Designing a minibinder against a RelE/ParE family toxin

The target is a type II toxin-antitoxin system RelE/ParE family toxin from Flavobacteriales.

Target sequence: MTYNLVILPQAQDEIHKAFEYYQHLSASALTNFDKQLEQVYHNLETNPFYQIRYKHLRAIPFKSFPFLVFFDVDQENYIIYIYSLFHTSQDPSKYPIR

Starting binder sequence: MTKEEQKEFKEMIVDSLVNKARGSERRYQEALGRDPKAAEEQLTIVKLTLRRARKLIKDARKNYPDVFTEEDLRRLERFVDEVGRRI

This is the structural model for those sequences.
Amino acid sequence: MTYNLVILPQAQDEIHKAFEYYQHLSASALTNFDKQLEQVYHNLETNPFYQIRYKHLRAIPFKSFPFLVFFDVDQENYIIYIYSLFHTSQDPSKYPIR
Amino acid sequence: MTKEEQKEFKEMIVDSLVNKARGSERRYQEALGRDPKAAEEQLTIVKLTLRRARKLIKDARKNYPDVFTEEDLRRLERFVDEVGRRI
């Protein structure tokens, strides 16, 4: 049983900006970032029931990168809505709103 | 976001990735025969960048069929494939 990932506009913009950042740093940094992003997607598709961390949103951390992915699970329709790629050094007041 | 705004936003991201891939592809070609390490680094960047663009197009086809026509998606795929054929 697998879930369909829907990346919402805020998350898509944040992921794109992170991708560009690591692209400018080095091929190695970009490779590692992309690998972690794909691993997070895979983990969510197979078992998305991570701890609720902010209002109704669950979060999964990157390994070795300072990011959390905030998401919600529509269990009835087998959809995961990815709300944000959040840099963990940011102020918690900037957590996503729904 | 309206359908038109969603379409424009996703097309902008794909276009940005394709333009970045073109830049890295040019640097790859410039490094060939001169600096093998630099060539390999640029090739890696091109491949990852194109892979990401293809994934965004696949997502648009799967999750946004009311937003993107097949003509839209094939046009985006042609831009990606044009760069891919050069490597």

All structures and binding outcomes here are computational predictions, and none has been measured.

What happens when the binder takes R52->M + K55->L + N63->K? Predicted affinity is far lower, and no reliable complex emerges. Originally, R52 rests on target F19, K55 forms a salt bridge with target E38, and N63 hydrogen-bonds to target N4 and the L5 backbone. Losing those polar links may matter, but no single change can be blamed. The starting design remains the parent sequence, on which the next step builds.

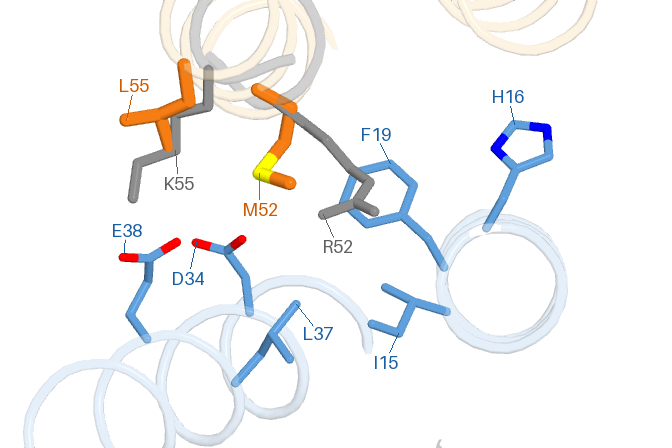
R52->M + K55->L laid onto the earlier pose near target F19, D34 and E38, with old side chains gray, new ones orange and target residues blue. In every panel, a dashed line is a polar contact in that particular model; the text goes by what most predictions agree on, which may be fewer bonds.

How does M1->F fare at the binder's tip? It ranks lower and is dropped. Both side chains lie against target P9, so the contacts do not explain the difference.

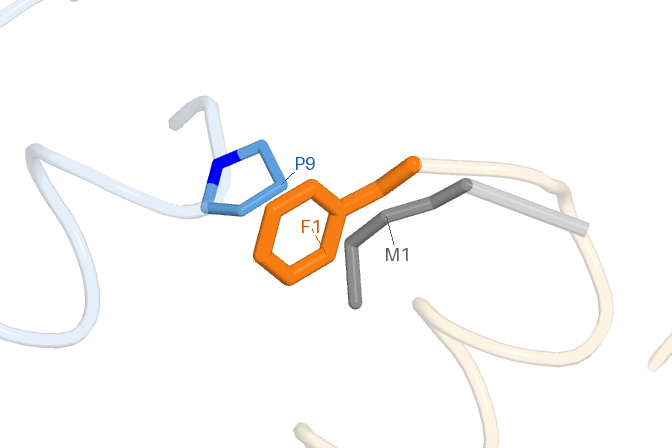
M1->F beside target P9.

What does F9->K do in the binder's first helix? It is predicted to boost binding and joins the parent sequence. Phenylalanine presses against target P9, Q12 and D13, whereas lysine only grazes P9 and D13. A positive charge may suit the neighborhood of acidic D13, although no salt bridge appears.

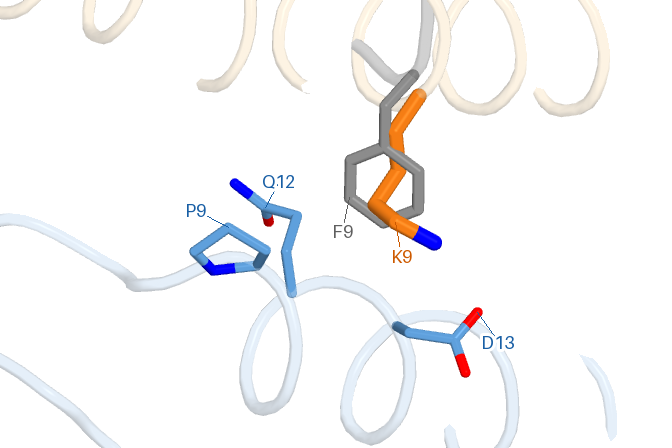
F9->K with target P9, Q12 and D13.

And L48->D, in the binder's second helix? The predicted effect is strongly negative, with no dependable pose, so leucine stays. It nestles against target L30, T31 and D34. Aspartate would probably remove nonpolar packing while placing a negative charge next to D34.

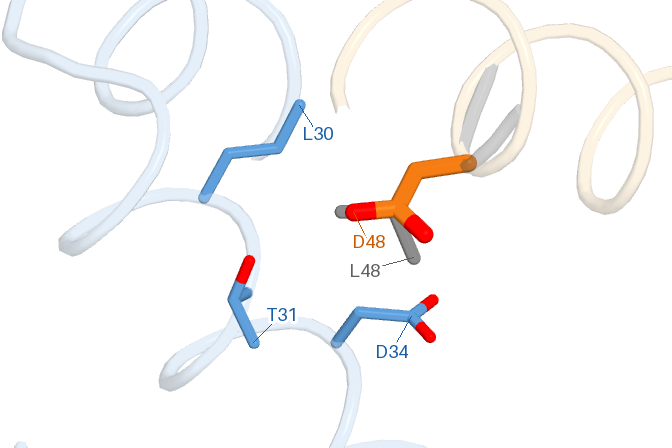
L48->D laid onto the earlier pose, with target L30, T31 and D34.

Does A60->Y make a difference? The design ranks about the same, and the change is set aside. Alanine has no steady target contact, and tyrosine merely brushes target Q12. Binder Y64 gains a hydrogen bond to the target's I7 backbone, without evident benefit.

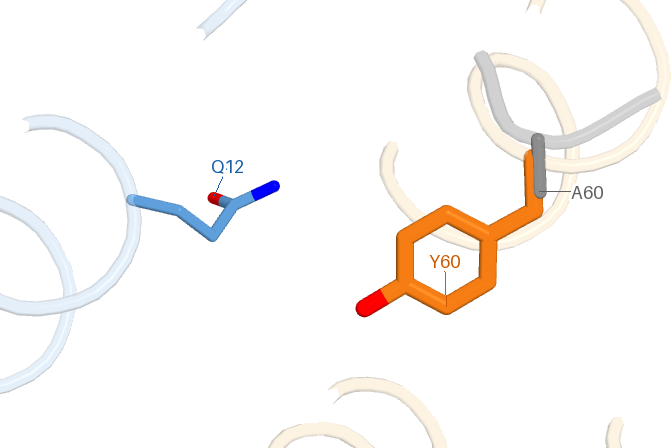
A60->Y near target Q12.

What about S16->A + D66->E? Predicted affinity is essentially unchanged, and neither is kept. Binder S16 hydrogen-bonds to target H16 and E20, while alanine only skims H16. Binder position 66 makes no lasting contact either way. The serine's bonds seem dispensable, perhaps because water can satisfy the same groups.

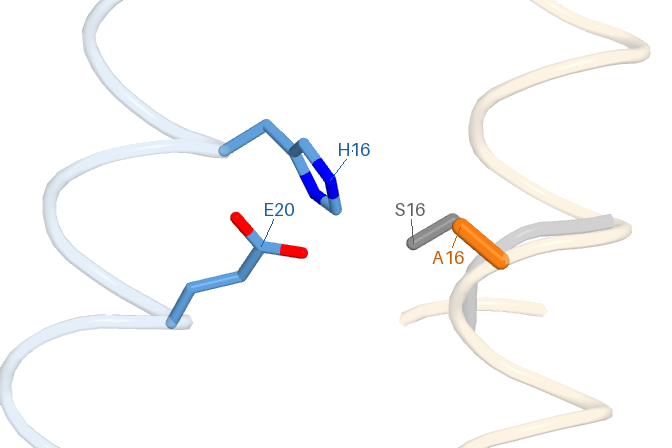
S16->A with target H16 and E20.

How does the binder respond to L17->F + K20->D? It underperforms badly in silico, and both changes are discarded. Binder L17 touches target H16 and F19, but phenylalanine keeps only H16. Binder K20 lies against target Q23, whereas aspartate sits by the like-charged target E20. Other contacts rearrange, and binder T49 loses its hydrogen bond to Q23. Repulsion and a poorer fit could both contribute.

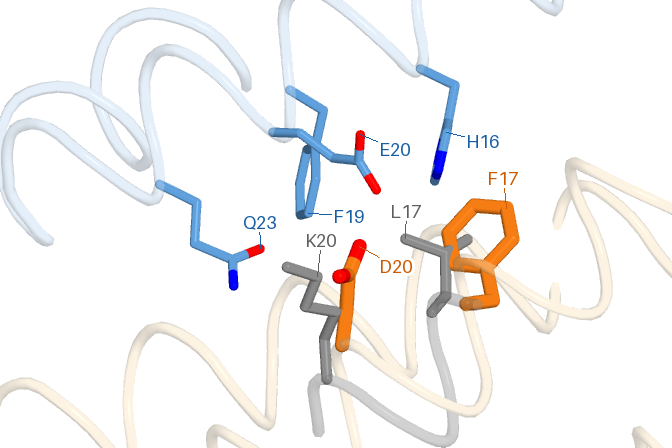
L17->F + K20->D with target H16, F19, E20 and Q23.

What follows from S24->F + G33->D + A60->Y? The variant ranks higher, and all three enter the parent sequence. None of the old residues steadily touches the target, and of the new ones only F24 does, laying its ring against target Q23. Meanwhile binder M1, I45 and T49 lose packing on target P9, Q23 and F19, respectively. The F24 contact is a plausible cause, since A60->Y alone was neutral, but this step does not isolate it.

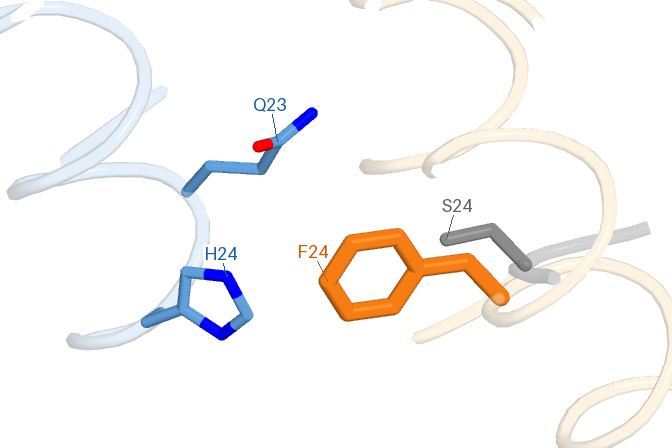
S24->F beside target Q23 and H24.

What is the effect of T44->G? It is predicted to diminish binding sharply, so threonine stays. Its contact with target A27 disappears, the pose shifts, and binder I45 and L48 lose touch with target L30 and D34, respectively. Glycine has no side chain to fill the space and may also loosen the helix.

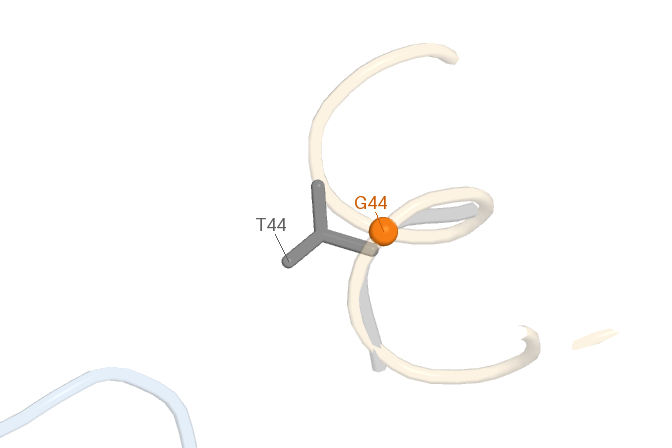
T44->G with the old binder laid onto the new pose, where no target residue is close enough to be drawn.

Where does E11->K + R52->F + D59->H lead? Predicted affinity is much lower, and the set is rejected. Binder position 11 has no steady contact before or after. F52 meets target I7 and I15 instead of F19, and H59 loses the aspartate's faint contacts with target L5 and Q12. The pose moves, separating binder K20, E41 and I45 from target H24, A27 and L30, respectively. The new ring at 52 may drive that shift, though the changes cannot be disentangled here.

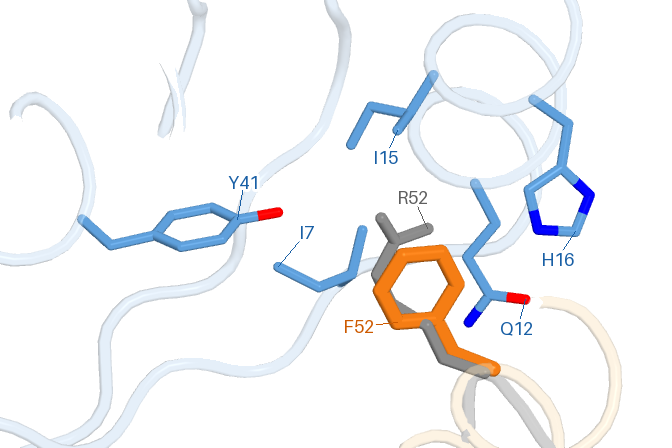
R52->F with the old binder laid onto the new pose, near target I7, I15 and Y41.

How does K62->R compare? The predicted effect is neutral, and lysine is retained. Both long, basic side chains hydrogen-bond to target N4, and arginine's added packing there brings no clear gain.

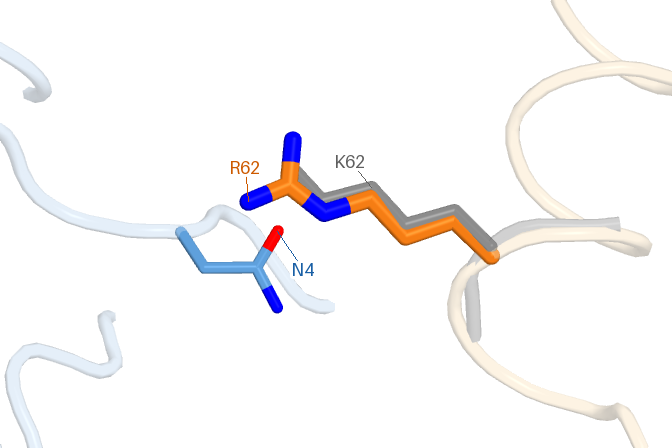
K62->R beside target N4.

What comes of T44->W? The design ranks far lower, cannot be placed confidently on the target, and is dropped. Tryptophan probably cannot fit where threonine meets target A27. Together with the glycine result, this suggests a snug site for a modest side chain.

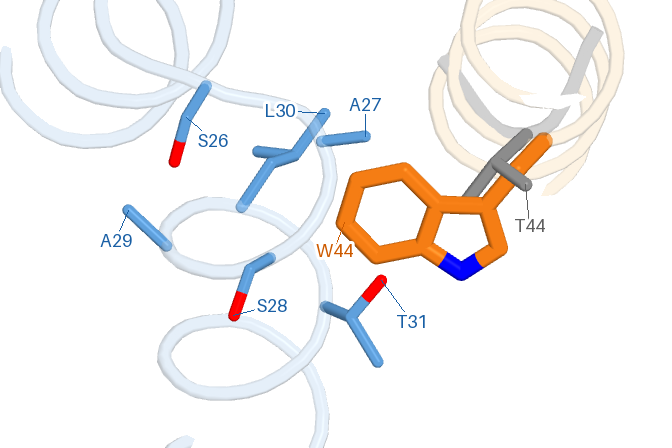
T44->W laid onto the earlier pose, with target S26, A27, L30 and T31.

Does R51->K alter the picture? Predicted affinity holds level, and the parent sequence keeps arginine. Either residue forms a salt bridge with target D34, so the charge seems to matter more than the group carrying it.

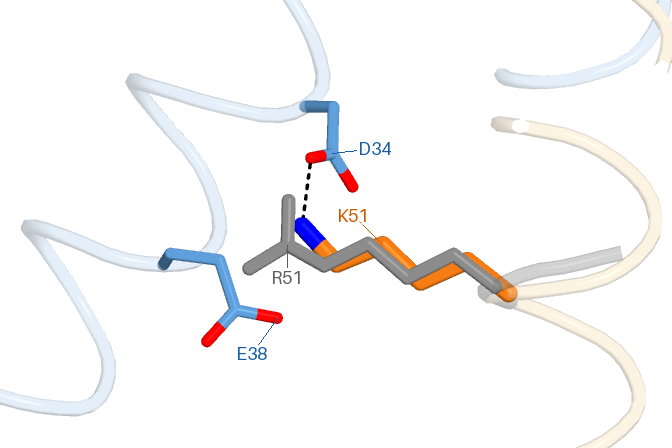
R51->K with target D34 and E38.

What does F24->D + D59->H bring? The predicted effect is strongly negative, no trustworthy pose is found, and neither change is adopted. The ring that covered target Q23 gives way to a small acid, and the aspartate lightly touching target L5 and Q12 is replaced too. Losing the ring is a plausible cause, but the pairing leaves that open.

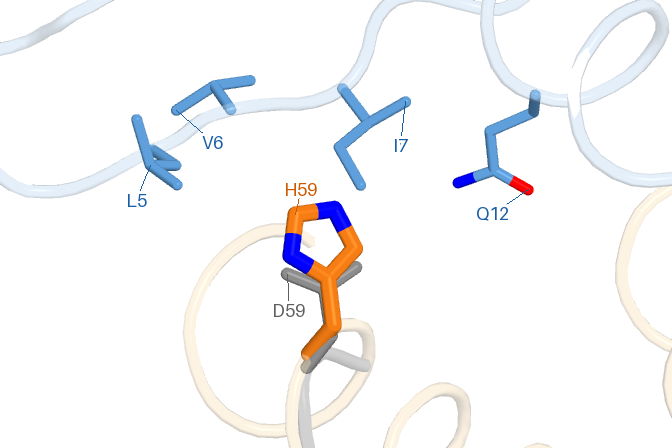
D59->H with target L5, V6, I7 and Q12.

And F24->Y? It performs about as well in silico, and phenylalanine stays. Tyrosine also rests on target Q23, which gains a contact with binder I45 and loses one with binder K20. Either aromatic ring appears to serve.

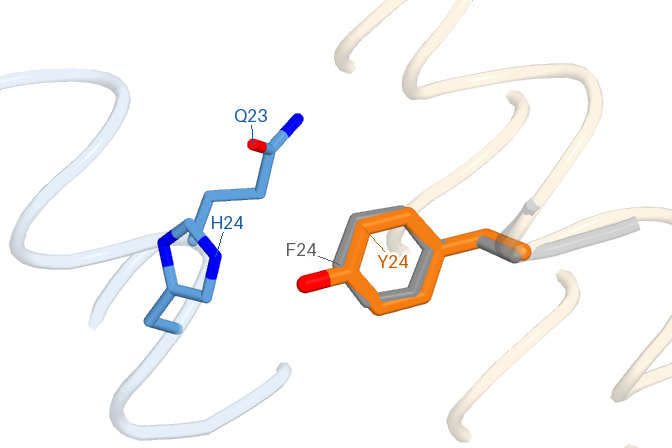
F24->Y beside target Q23 and H24.

How does L48->I turn out? It ranks alongside the parent sequence and is not taken up. Isoleucine preserves the contacts with target L30, T31 and D34, and both it and binder T49 now reach target F19. Similar size and nonpolar character probably explain the tolerance.

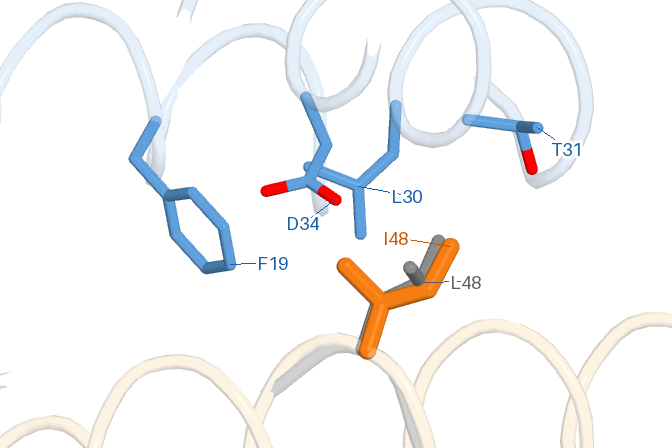
L48->I with target F19, L30, T31 and D34.

What results from K10->F + D59->H? The pair is predicted to boost binding, and both are kept. Binder K10 has no steady contact, but F10 settles against target P9 and Q12. Where D59 only grazes target L5 and Q12, H59 lies on V6 and I7 and hydrogen-bonds to the I7 backbone. Binder M1, Q6 and K9 also close in on P9. Either change may be responsible, and histidine's presence here suggests that its earlier setbacks depended on the accompanying changes.

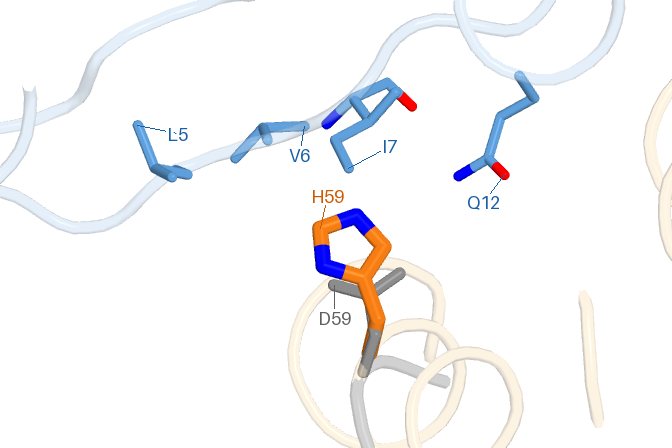
D59->H with target L5, V6, I7 and Q12.

This design is the best overall, ranking far higher than the start with a confidently predicted interface. It carries F9->K + K10->F + S24->F + G33->D + D59->H + A60->Y.

Final binder sequence: MTKEEQKEKFEMIVDSLVNKARGFERRYQEALDRDPKAAEEQLTIVKLTLRRARKLIKHYRKNYPDVFTEEDLRRLERFVDEVGRRI

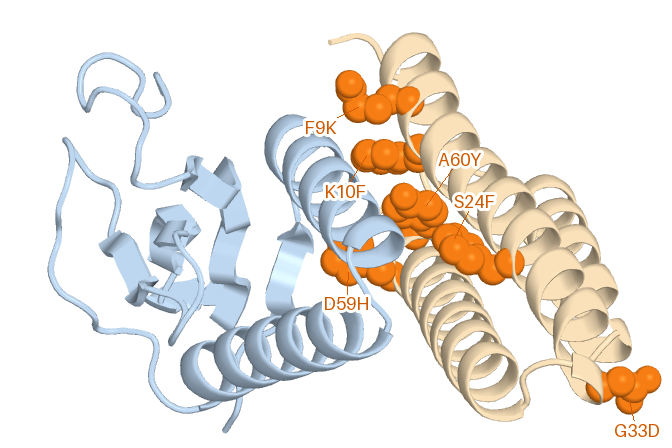
The final complex, with the target pale blue, the binder pale orange and side chains that differ from the start as orange spheres.

So what does this target want? Along its A27, L30 and T31 surface, the predictions favor a modest side chain such as threonine at binder position 44 and leucine or isoleucine at 48. They favor keeping a positive charge at binder 51 for target D34, a basic hydrogen-bond donor at 62 for target N4, and an aromatic ring at 24 over target Q23. Near target P9, they prefer methionine at binder 1 and lysine at 9 to phenylalanine. Binder F10 and H59 are favored as a pair, covering target P9 and Q12 and the strand at V6 and I7.

The predictions argue against glycine or tryptophan at binder 44 and aspartate at 48. With less certainty, because the changes came in groups, they also discourage acids at binder 20 and 24 and favor leaving binder L17 and R52 on target F19, K55 paired with target E38, and N63 bonded to target N4 and L5.